# Side-chain substitutions in a minibinder designed against RadC

The starting design is a 68-residue helical minibinder directed at the DNA repair protein RadC from Betaproteobacteria, whose sequence here may represent a single domain. Every structure and outcome below is a computational prediction, not a laboratory measurement.

Target sequence: MDTATIGAPLASAPHICAPAIASAIAPHEDAVIQAAMAILKARMTVPGCALSSPHVVRDFLLLQMAGLDREVFGVVFLNAQHQVIAFEVMFQGTLTQTSVYPREVLRAALKHNAAAVILAHNHPSGVITPSRADELLTQTLKSALAMVDVRVLDHMVCGHGSAYSFAEHGLLK

Starting binder sequence: SRKERREYLKRKLLKLLRLLAALAKDNKDNKEIAKEIKKVIKELIKIFKKKFPGMDSDEIKELIKAFR

Predicted starting complex, target first:
Amino acid sequence: MDTATIGAPLASAPHICAPAIASAIAPHEDAVIQAAMAILKARMTVPGCALSSPHVVRDFLLLQMAGLDREVFGVVFLNAQHQVIAFEVMFQGTLTQTSVYPREVLRAALKHNAAAVILAHNHPSGVITPSRADELLTQTLKSALAMVDVRVLDHMVCGHGSAYSFAEHGLLK
Amino acid sequence: SRKERREYLKRKLLKLLRLLAALAKDNKDNKEIAKEIKKVIKELIKIFKKKFPGMDSDEIKELIKAFR
């Protein structure tokens, strides 16, 4: 039995219903919202999709990660033209530098033939200010990915409807 | 709180509508995909109008006009 792999990487994005929305809408209305989410995910992660601007990616990440009742760490993989080619949830649970494994992020980046990534996670509290652990994790991943020529373009911390961008605040240098 | 939940739903619906509208435009030459997207946009507009009556921003008014 191996209990040492807390927060093992996830290969696909989980389907998580945000608790704040589940109580505010009828089941039929939730089904429409989930259908809309599925369309966005399917069409946003098709190679060559024109919807790769920073604003679109931020809104996509907020739709995927805001309002969750646990911390989730995900990675957007981009090609050399900075077009989105995949999104993967890599970890669920309490985020620490030791719970997000650089080798798994590197493996996924190489699998997708990514040239760049955008890192993302949420804070269930809604606070979007990054922690020291978030900054250390970002630097660790930036250094590891640089060794295989993959750039970290940003790290987005998602709250309840807003996001903090490391790039916009100068934290990636 | 109930006010925060309502505001979260409003923001989520607006984000969905904005992204789906852009996606419909990006797929205008694929009539089957564009029709599927437009059907979902119309349903989301109905939900928005039910949950947030009288809160039609210029953006929502343009979406309603485009997807009647």
């Amino acid at each position: 039995m191996d209990t040492a792999t807390i927060g093992a990487p996830l290969a696909s994005a989980p389907h998580i219903c945000a608790p704040a929305i589940a109580s505010a809408i009828a089941p039929h209305e939730d089904a429409v919202i989930q259908a809309a989410m599925a369309i966005l995910k399917a069409r946003m992660t098709v190679p060559g999709c024109a919807l790769s601007s920073p604003h679109v990616v931020r809104d996509f990440l907020l739709l995927q990660m805001a309002g969750l009742d646990r911390e989730v760490f995900g990675v957007v993989f981009l090609n050399a033209q900075h077009q989105v080619i995949a999104f993967e949830v890599m970890f669920q649970g309490t985020l620490t530098q030791t719970s997000v494994y650089p080798r798994e992020v590197l493996r996924a980046a190489l699998k997708h033939n990514a040239a760049a990534v955008i890192l993302a996670h949420n804070h269930p509290s809604g606070v979007i200010t990054p922690s020291r652990a978030d900054e250390l994790l970002t630097q660790t991943l930036k250094s590891a990915l640089a060794m295989v020529d993959v750039r970290v373009l940003d790290h987005m911390v998602c709250g309840h409807g807003s996001a903090y961008s490391f790039a916009e605040h100068g934290l990636l240098k | 709180s109930r006010k925060e939940r309502r505001e979260y739903l409003k923001r989520k619906l607006l984000k969905l509508l904005r992204l789906l509208a852009a996606l419909a435009k990006d797929n205008k030459d694929n009539k089957e995909i564009a029709k599927e997207i437009k059907k979902v946009i119309k349903e989301l507009i109905k939900i928005f109008k039910k949950k947030f009556p009288g809160m039609d921003s210029d953006e929502i008014k343009e979406l309603i006009k485009a997807f009647r």

Two binder helices form the interface. Helix 1 runs from Y8, beside target I21, A66 and H160, to L23, beside target R43 and L51. Between them, binder L16, L19 and L20 cover a largely hydrophobic surface that includes target A36, L40, V56 and L63. Helix 2 returns along target I39, V32 and I33, and its K50 and K51 form salt bridges with target E29. Each mutant is built on the running best, initially this design, and compared with it.

## The middle of helix 1 and the ends of the helices

The first mutant combines L16F, L19M, L20F and L23Y in helix 1. Together these leucines contact target A36, M37, I39, L40, R43, L51, V56, D59 and L63. Engineered into the running best, the set is predicted to loosen binding greatly. No reliable binding mode emerges. Three aromatic rings may overfill a closely fitting surface, although no single substitution can be blamed.

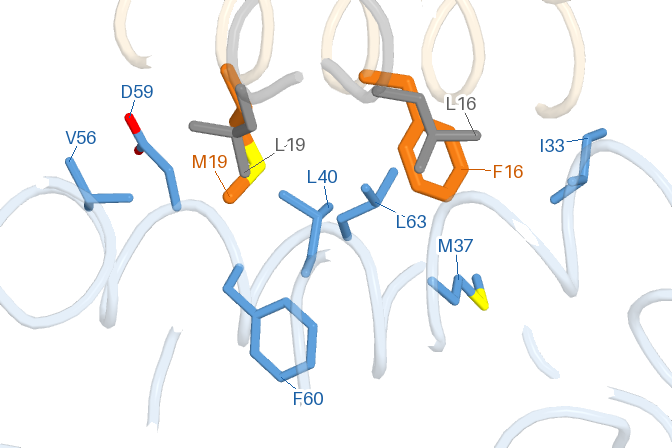
Binder L19M and L16F near target M37, L40, V56 and L63, with old side chains gray, new ones orange and target residues blue. Here and below, any dashes link polar atoms that lie close in one sampled model; only those that persist from model to model count as bonds in the text.

Y8E replaces a tyrosine early in helix 1 that lies against target A18, I21, A66 and H160 and hydrogen-bonds to the A66 backbone. Incorporating it is expected to leave affinity about the same, and it is not kept. The glutamate merely grazes target H160, so the tyrosine apparently contributes less than its contacts suggest.

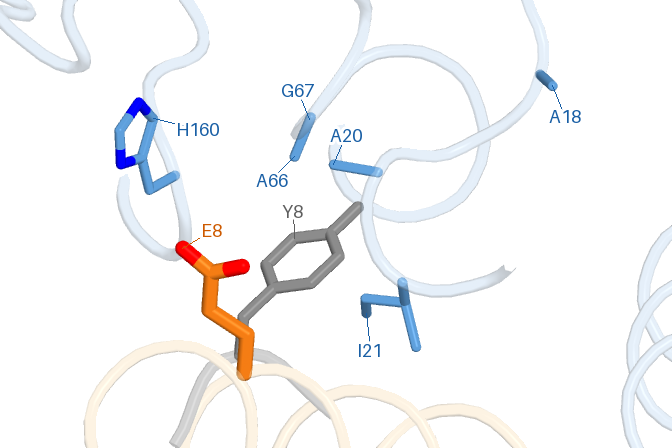
Binder Y8E with target A18, I21, A66 and H160.

In helix 2, K51R changes a lysine that pairs with target E29 and hydrogen-bonds to the target A24 backbone. The predicted binding verdict is steady, and the lysine stays. Arginine keeps the salt bridge but not the backbone bond, while binder K12 loses contact with target I21. Either positive side chain seems adequate beside the target's glutamate.

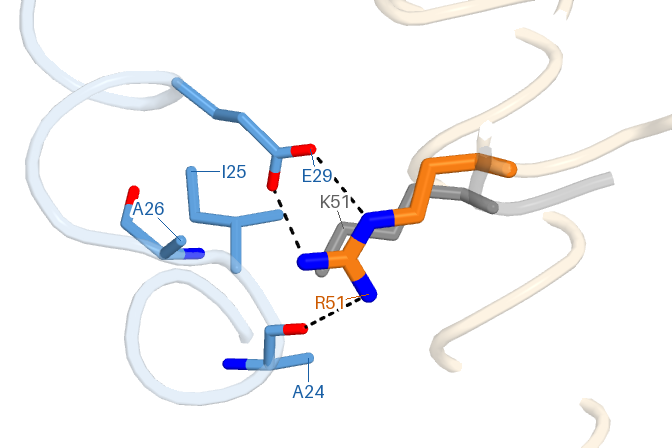
Binder K51R with target A24, I25 and E29.

Y8I returns to the tyrosine that touches target A18, I21, A66 and H160. Engineered into the running best, it tightens modelled binding and is carried forward. The isoleucine nestles against target I21, G67 and H160, and binder K12 gains hydrogen bonds to the backbone of target L63 and A66, although some packing farther along helix 1 is lost. Since glutamate brings no benefit, removing the ring is probably not enough. A compact hydrophobic group may fill the site while leaving the backbone accessible to K12.

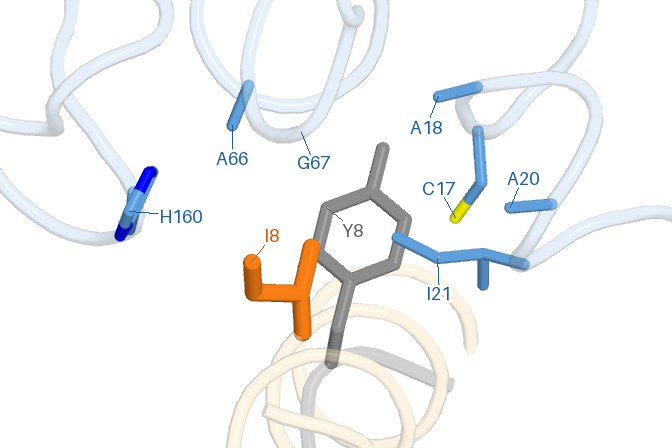
Binder Y8I with target I21, A66, G67 and H160.

## The rim and the shared face of the helices

N27F, at the end of helix 1, replaces an asparagine that hydrogen-bonds to target R43. Incorporating it is predicted to reduce affinity, so it is set aside. The ring rests on target R43 and V46, while binder I8 loses target G67 and binder K12 loses its bond to the target L63 backbone. In this background, the new packing may not repay the lost hydrogen bonds.

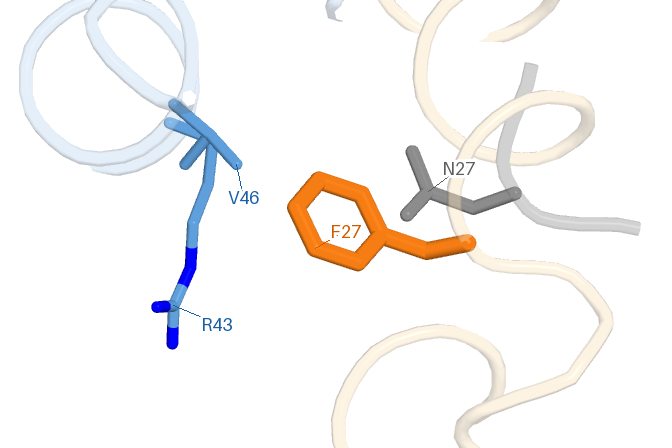
Binder N27F with target R43 and V46.

The next mutant pairs R11T with K51Y. Binder R11 only skims target H160 and G161, whereas K51 bonds to target E29 and the A24 backbone. Computed binding holds steady, and the pair is not adopted. T11 remains marginal near target G161, and Y51 lies against target I25 and E29, hydrogen-bonding to the latter. Packing and a neutral hydrogen bond plausibly stand in for the salt bridge.

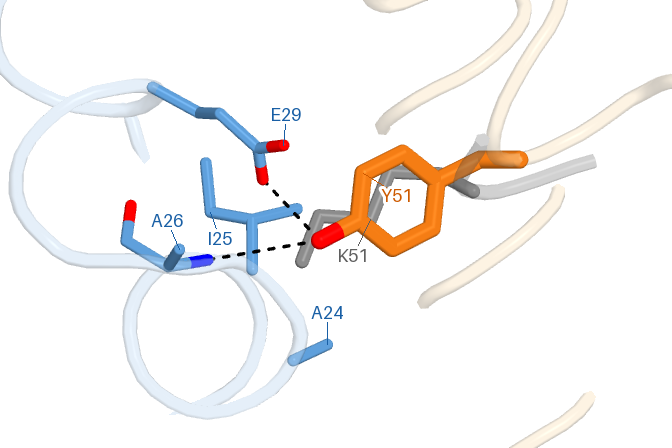
Binder K51Y with target A24, I25 and E29.

R18K, L19A, V40T and L44F span both helices. Binder R18 brushes target D59, and L19 contacts target L40, V56, D59 and F60. Binder V40 meets target A36 and I39, and L44 meets target V32 and I33. Engineered into the running best, these substitutions sharply loosen predicted binding. The mutant cannot be placed with confidence. A cavity at position 19, a hydroxyl at 40 and extra bulk at 44 could each disturb the hydrophobic face.

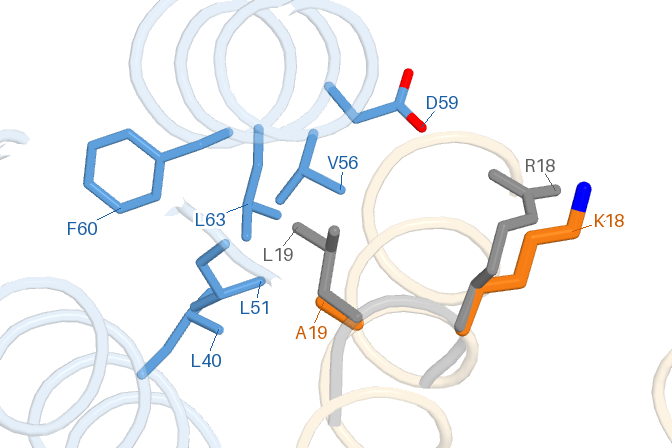
Binder L19A and R18K, overlaid on the running best's pose, near target L40, V56, D59 and F60.

Near the binder's N terminus, E4M removes a glutamate that hydrogen-bonds to target H160. Incorporating it is not expected to alter affinity appreciably, and E4 is retained. Methionine leans on the same histidine, suggesting that this edge position accepts either polar or nonpolar contact.

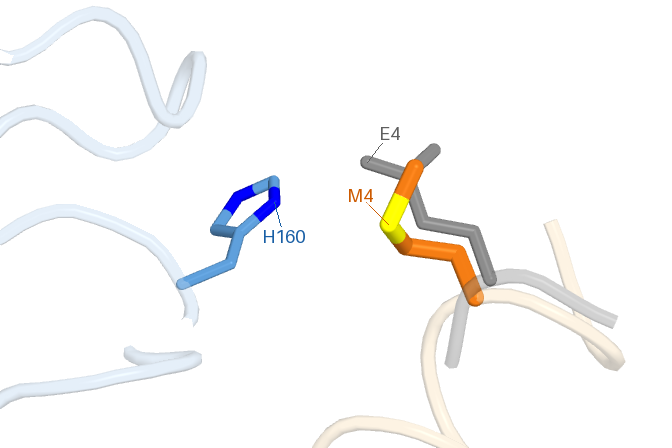
Binder E4M with target H160.

Another mutant carries L9M, L23F, E36S and E43V. Binder L9 touches target I21 and I25, L23 touches target R43 and L51, and E36 and E43 touch target I39 and V32, respectively. The predicted verdict is greatly worsened binding. M9 loses target I21, F23 loses target L51 and S36 has no lasting contact, although V43 still meets target V32. Binder V40 and L44 also lose packing, and binder K15 approaches the like-charged target R58. The scattered losses suggest a poorer fit of both helices.

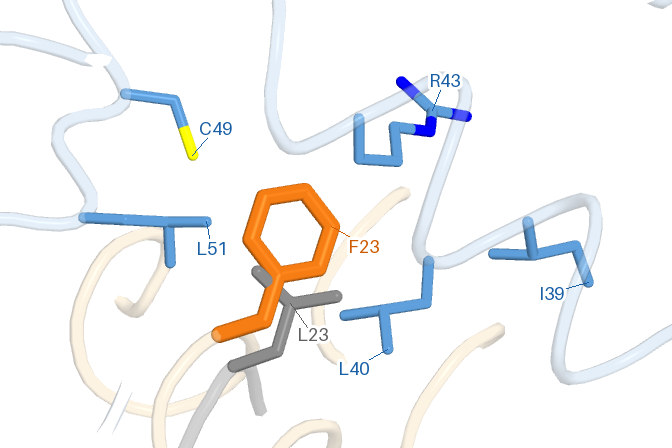
Binder L23F with target L40, R43, C49 and L51.

E36S is then made alone, shortening the helix 2 glutamate that rests on target I39. Engineered into the running best, it roughly preserves modelled binding and is not carried forward. Serine scarcely reaches the target's isoleucine. That contact therefore looks dispensable, and E36S by itself is unlikely to explain the preceding result.

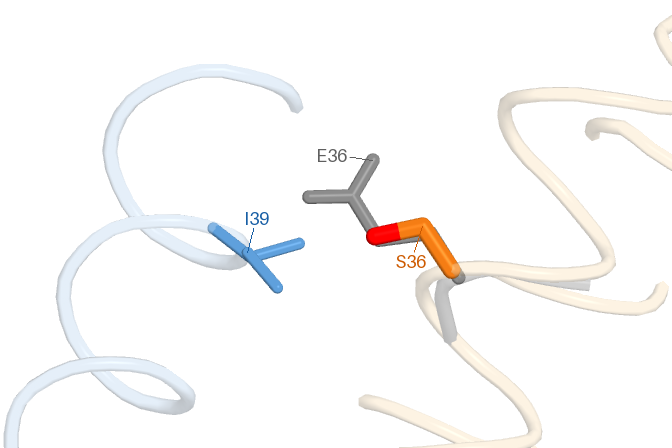
Binder E36S with target I39.

## Helix 1 over the central hydrophobic surface

L16H is combined with I37V, I47V and K51E. Binder L16 contacts target A36 and L63, I37 grazes target I39, I47 meets target E29 and V32, and K51 bonds to target E29 and the A24 backbone. Incorporating the set is predicted to reduce affinity severely. No dependable complex is obtained. A polar ring on a hydrophobic surface and a glutamate facing target E29 are both plausible liabilities, but their effects cannot be separated.

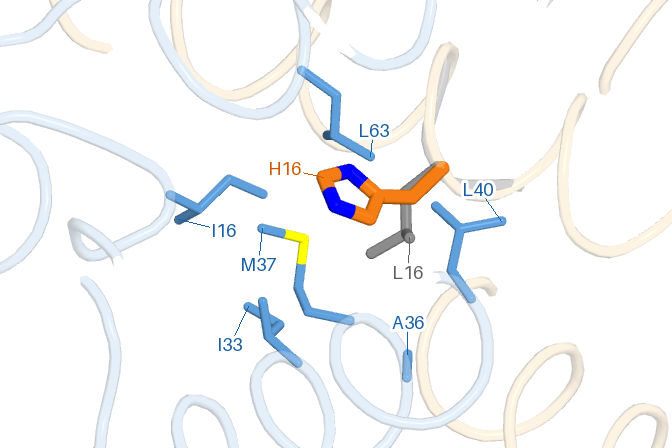
Binder L16H, overlaid on the running best's pose, near target I33, A36, M37 and L63.

R11T, K15L, L16A and D26E all fall in helix 1. Binder R11 skims target H160 and G161, K15 pairs with target D59 and touches L62, and L16 contacts target A36 and L63. Binder D26 lies against target C49 and A50, bonding to the A50 backbone. Predicted binding improves, and this mutant becomes the running best.

T11 now sits against target G161, L15 spans target D59, L62 and L63, and A16 and E26 keep contact with target L63 and A50, respectively. Binder L20 gains packing against target A36 and L40. Leucine suits the target's adjacent leucines, and the small alanine may let the helix settle more closely, but the credit belongs to the set.

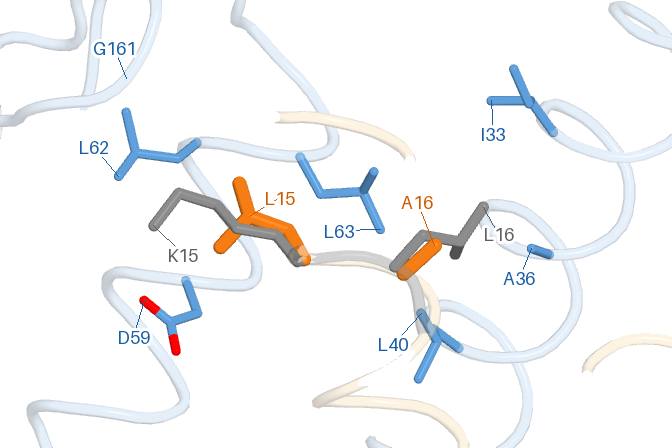
Binder K15L and L16A with target A36, D59, L62 and L63.

K12R alters the helix 1 lysine that rests on target L63 and A66 and hydrogen-bonds to the backbone of both. Engineered into the running best, it is expected to preserve binding, and the lysine is kept. Arginine instead lies against target I21 and I33. This alternative packing may offset the missing hydrogen bonds.

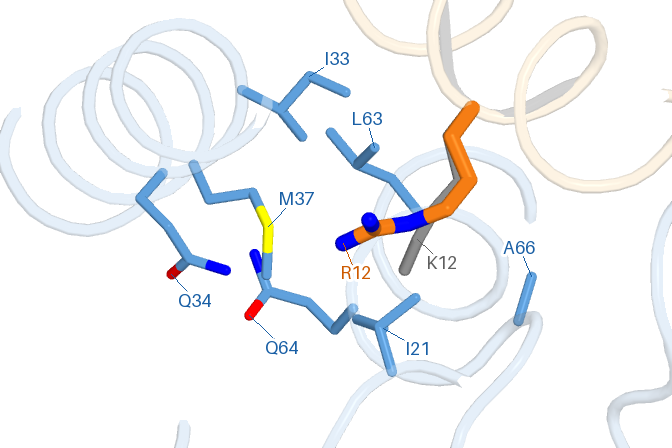
Binder K12R with target I21, I33, L63 and A66.

The following mutant contains R5D, R18N, E43F and I47E. Binder R5 brushes target S23, and R18 pairs with target D59 while lying near R58. Binder E43 and I47 both touch target V32, and I47 also meets target E29. Incorporating the four greatly reduces computed affinity. D5 meets target A24, N18 has no persistent partner, and F43 and E47 still touch target V32. Although binder E36 gains a salt bridge to target R43, binder L20 and V40 lose target A36, and L44 loses target V32. Weaker central packing, the lost D59 pairing and an acid near target E29 may all contribute.

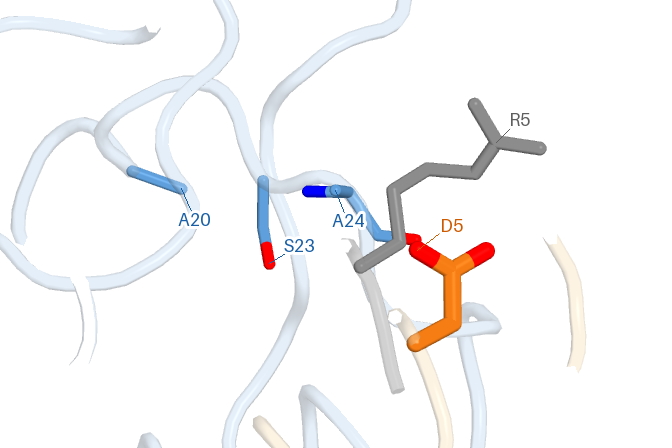
Binder R5D with target A20, S23 and A24.

L20K changes the helix 1 leucine seated against target A36, I39 and L40. The predicted binding verdict is much worsened. Lysine retains only target L40, and a new contact between binder K12 and target I33 does not compensate. As this is a lone substitution, the loss can be assigned to position 20, where a charged group probably pays a heavy price for leaving water to enter a nonpolar site.

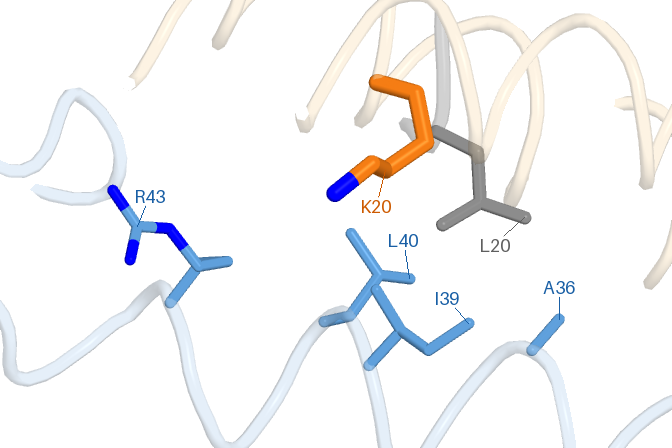
Binder L20K with target A36, I39, L40 and R43.

## The end of helix 1 and the face of helix 2

N27F and K51Y are now made together. In the current running best, binder N27 has no lasting target contact, and K51 forms a salt bridge with target E29. Engineered into this background, the pair tightens predicted binding and is carried forward. F27 lies against target R43 and G48, while Y51 covers target I25 and E29 and hydrogen-bonds to E29. Binder T11 gains target L62 and a bond to the H160 backbone, and K12 gains target I33, though E26 loses packing with target A50.

Unlike the earlier N27F mutant, this one gives up no asparagine hydrogen bond, which may explain the different result. Neither ring is tested alone in this background.

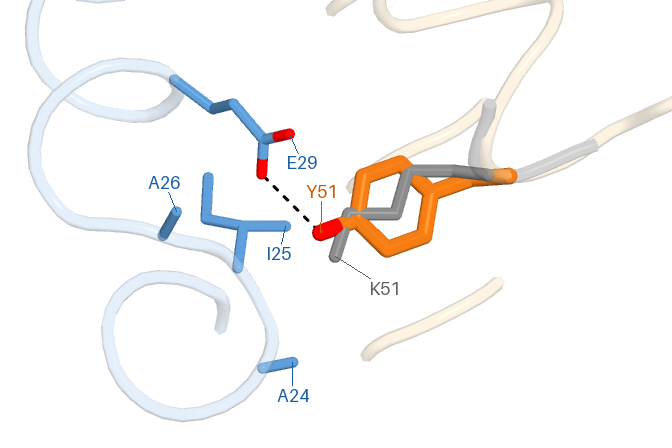
Binder K51Y with target A24, I25, A26 and E29.

R18E is combined with E36L, I37A and V40I. Binder R18 pairs with target D59 near R58, and E36 pairs with target R43 and touches I39. Binder I37 grazes target I39, and V40 meets target A36 and I39. Incorporating the set is expected to reduce affinity, and it is dropped. L36 and I40 keep the earlier packing, but A37 loses touch and E18 faces the like-charged target D59. Contacts near target M44 and L51 also thin out. Losing the salt bridges and adding repulsion is a plausible cause.

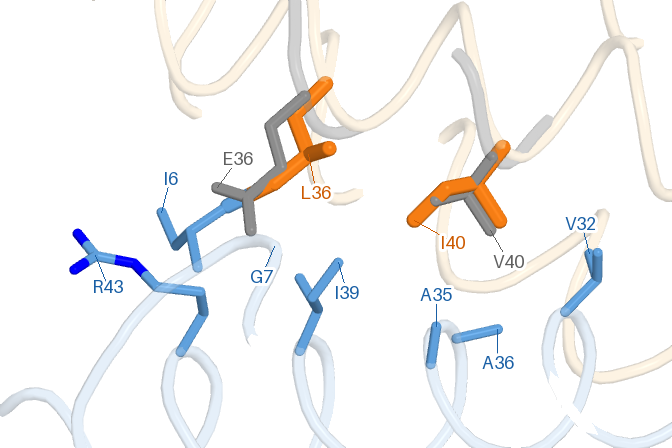
Binder V40I and E36L with target A36, I39 and R43.

I47W enlarges the helix 2 isoleucine that contacts target E29 and V32. Modelled binding worsens, so the isoleucine stays. Tryptophan keeps both contacts and adds target H28, and binder E4, R5 and L9 make new ones. However, binder T11 loses its hold on target L62, H160 and G161. The bulky ring may shift the whole binder, at the expense of the opposite edge.

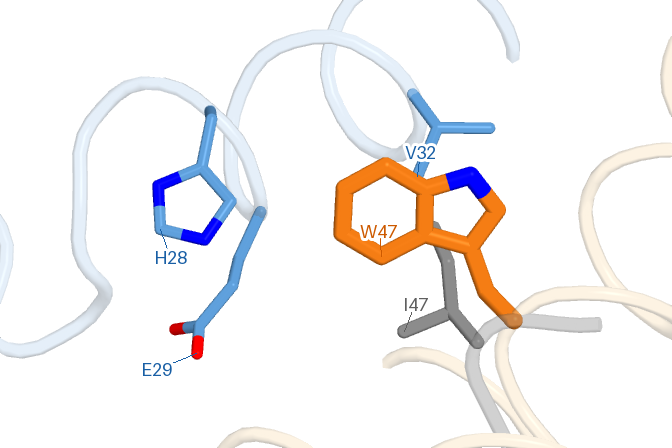
Binder I47W with target H28, E29 and V32.

## The resulting complex

The best design overall carries Y8I, R11T, K15L, L16A, D26E, N27F and K51Y. It is predicted to bind far better than the starting design, and its interface is modelled with confidence.

Final binder sequence: SRKERREILKTKLLLALRLLAALAKEFKDNKEIAKEIKKVIKELIKIFKKYFPGMDSDEIKELIKAFR

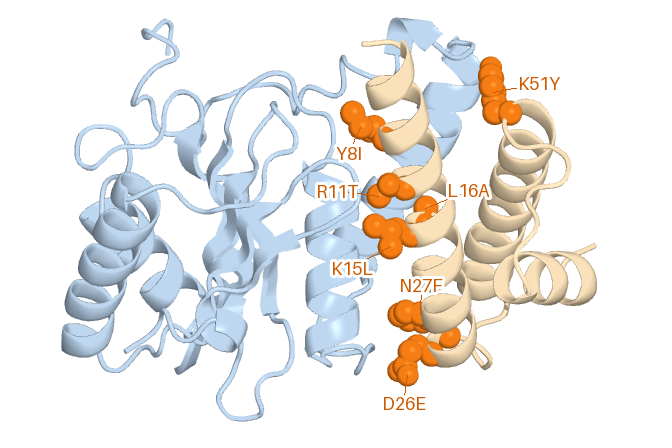
The final complex, with the target pale blue, the binder pale orange and side chains that differ from the start as orange spheres.

## What the target favors

The predictions favor an aliphatic core. Binder L20 against target A36, I39 and L40 has the clearest support. Binder L19, L23, V40, L44 and I47 extend that surface, although most are varied only in groups. The favored helix 1 also has a compact hydrophobic residue at position 8 and, as a set, T11, L15, A16 and E26.

At the rim, the predictions favor F27 over target R43 together with Y51 by target I25 and E29, although the phenylalanine is unfavorable alone in an earlier background. Positive residues at binder positions 18 and 50 complement target D59 and E29. Positions 4, 12 and 36 each tolerate the alternative tried singly.

The predictions argue against a charge at position 20 and tryptophan at 47. On the weaker evidence of combined substitutions, they also disfavor crowding the core with rings, shortening L19, and placing acids opposite target D59 or E29.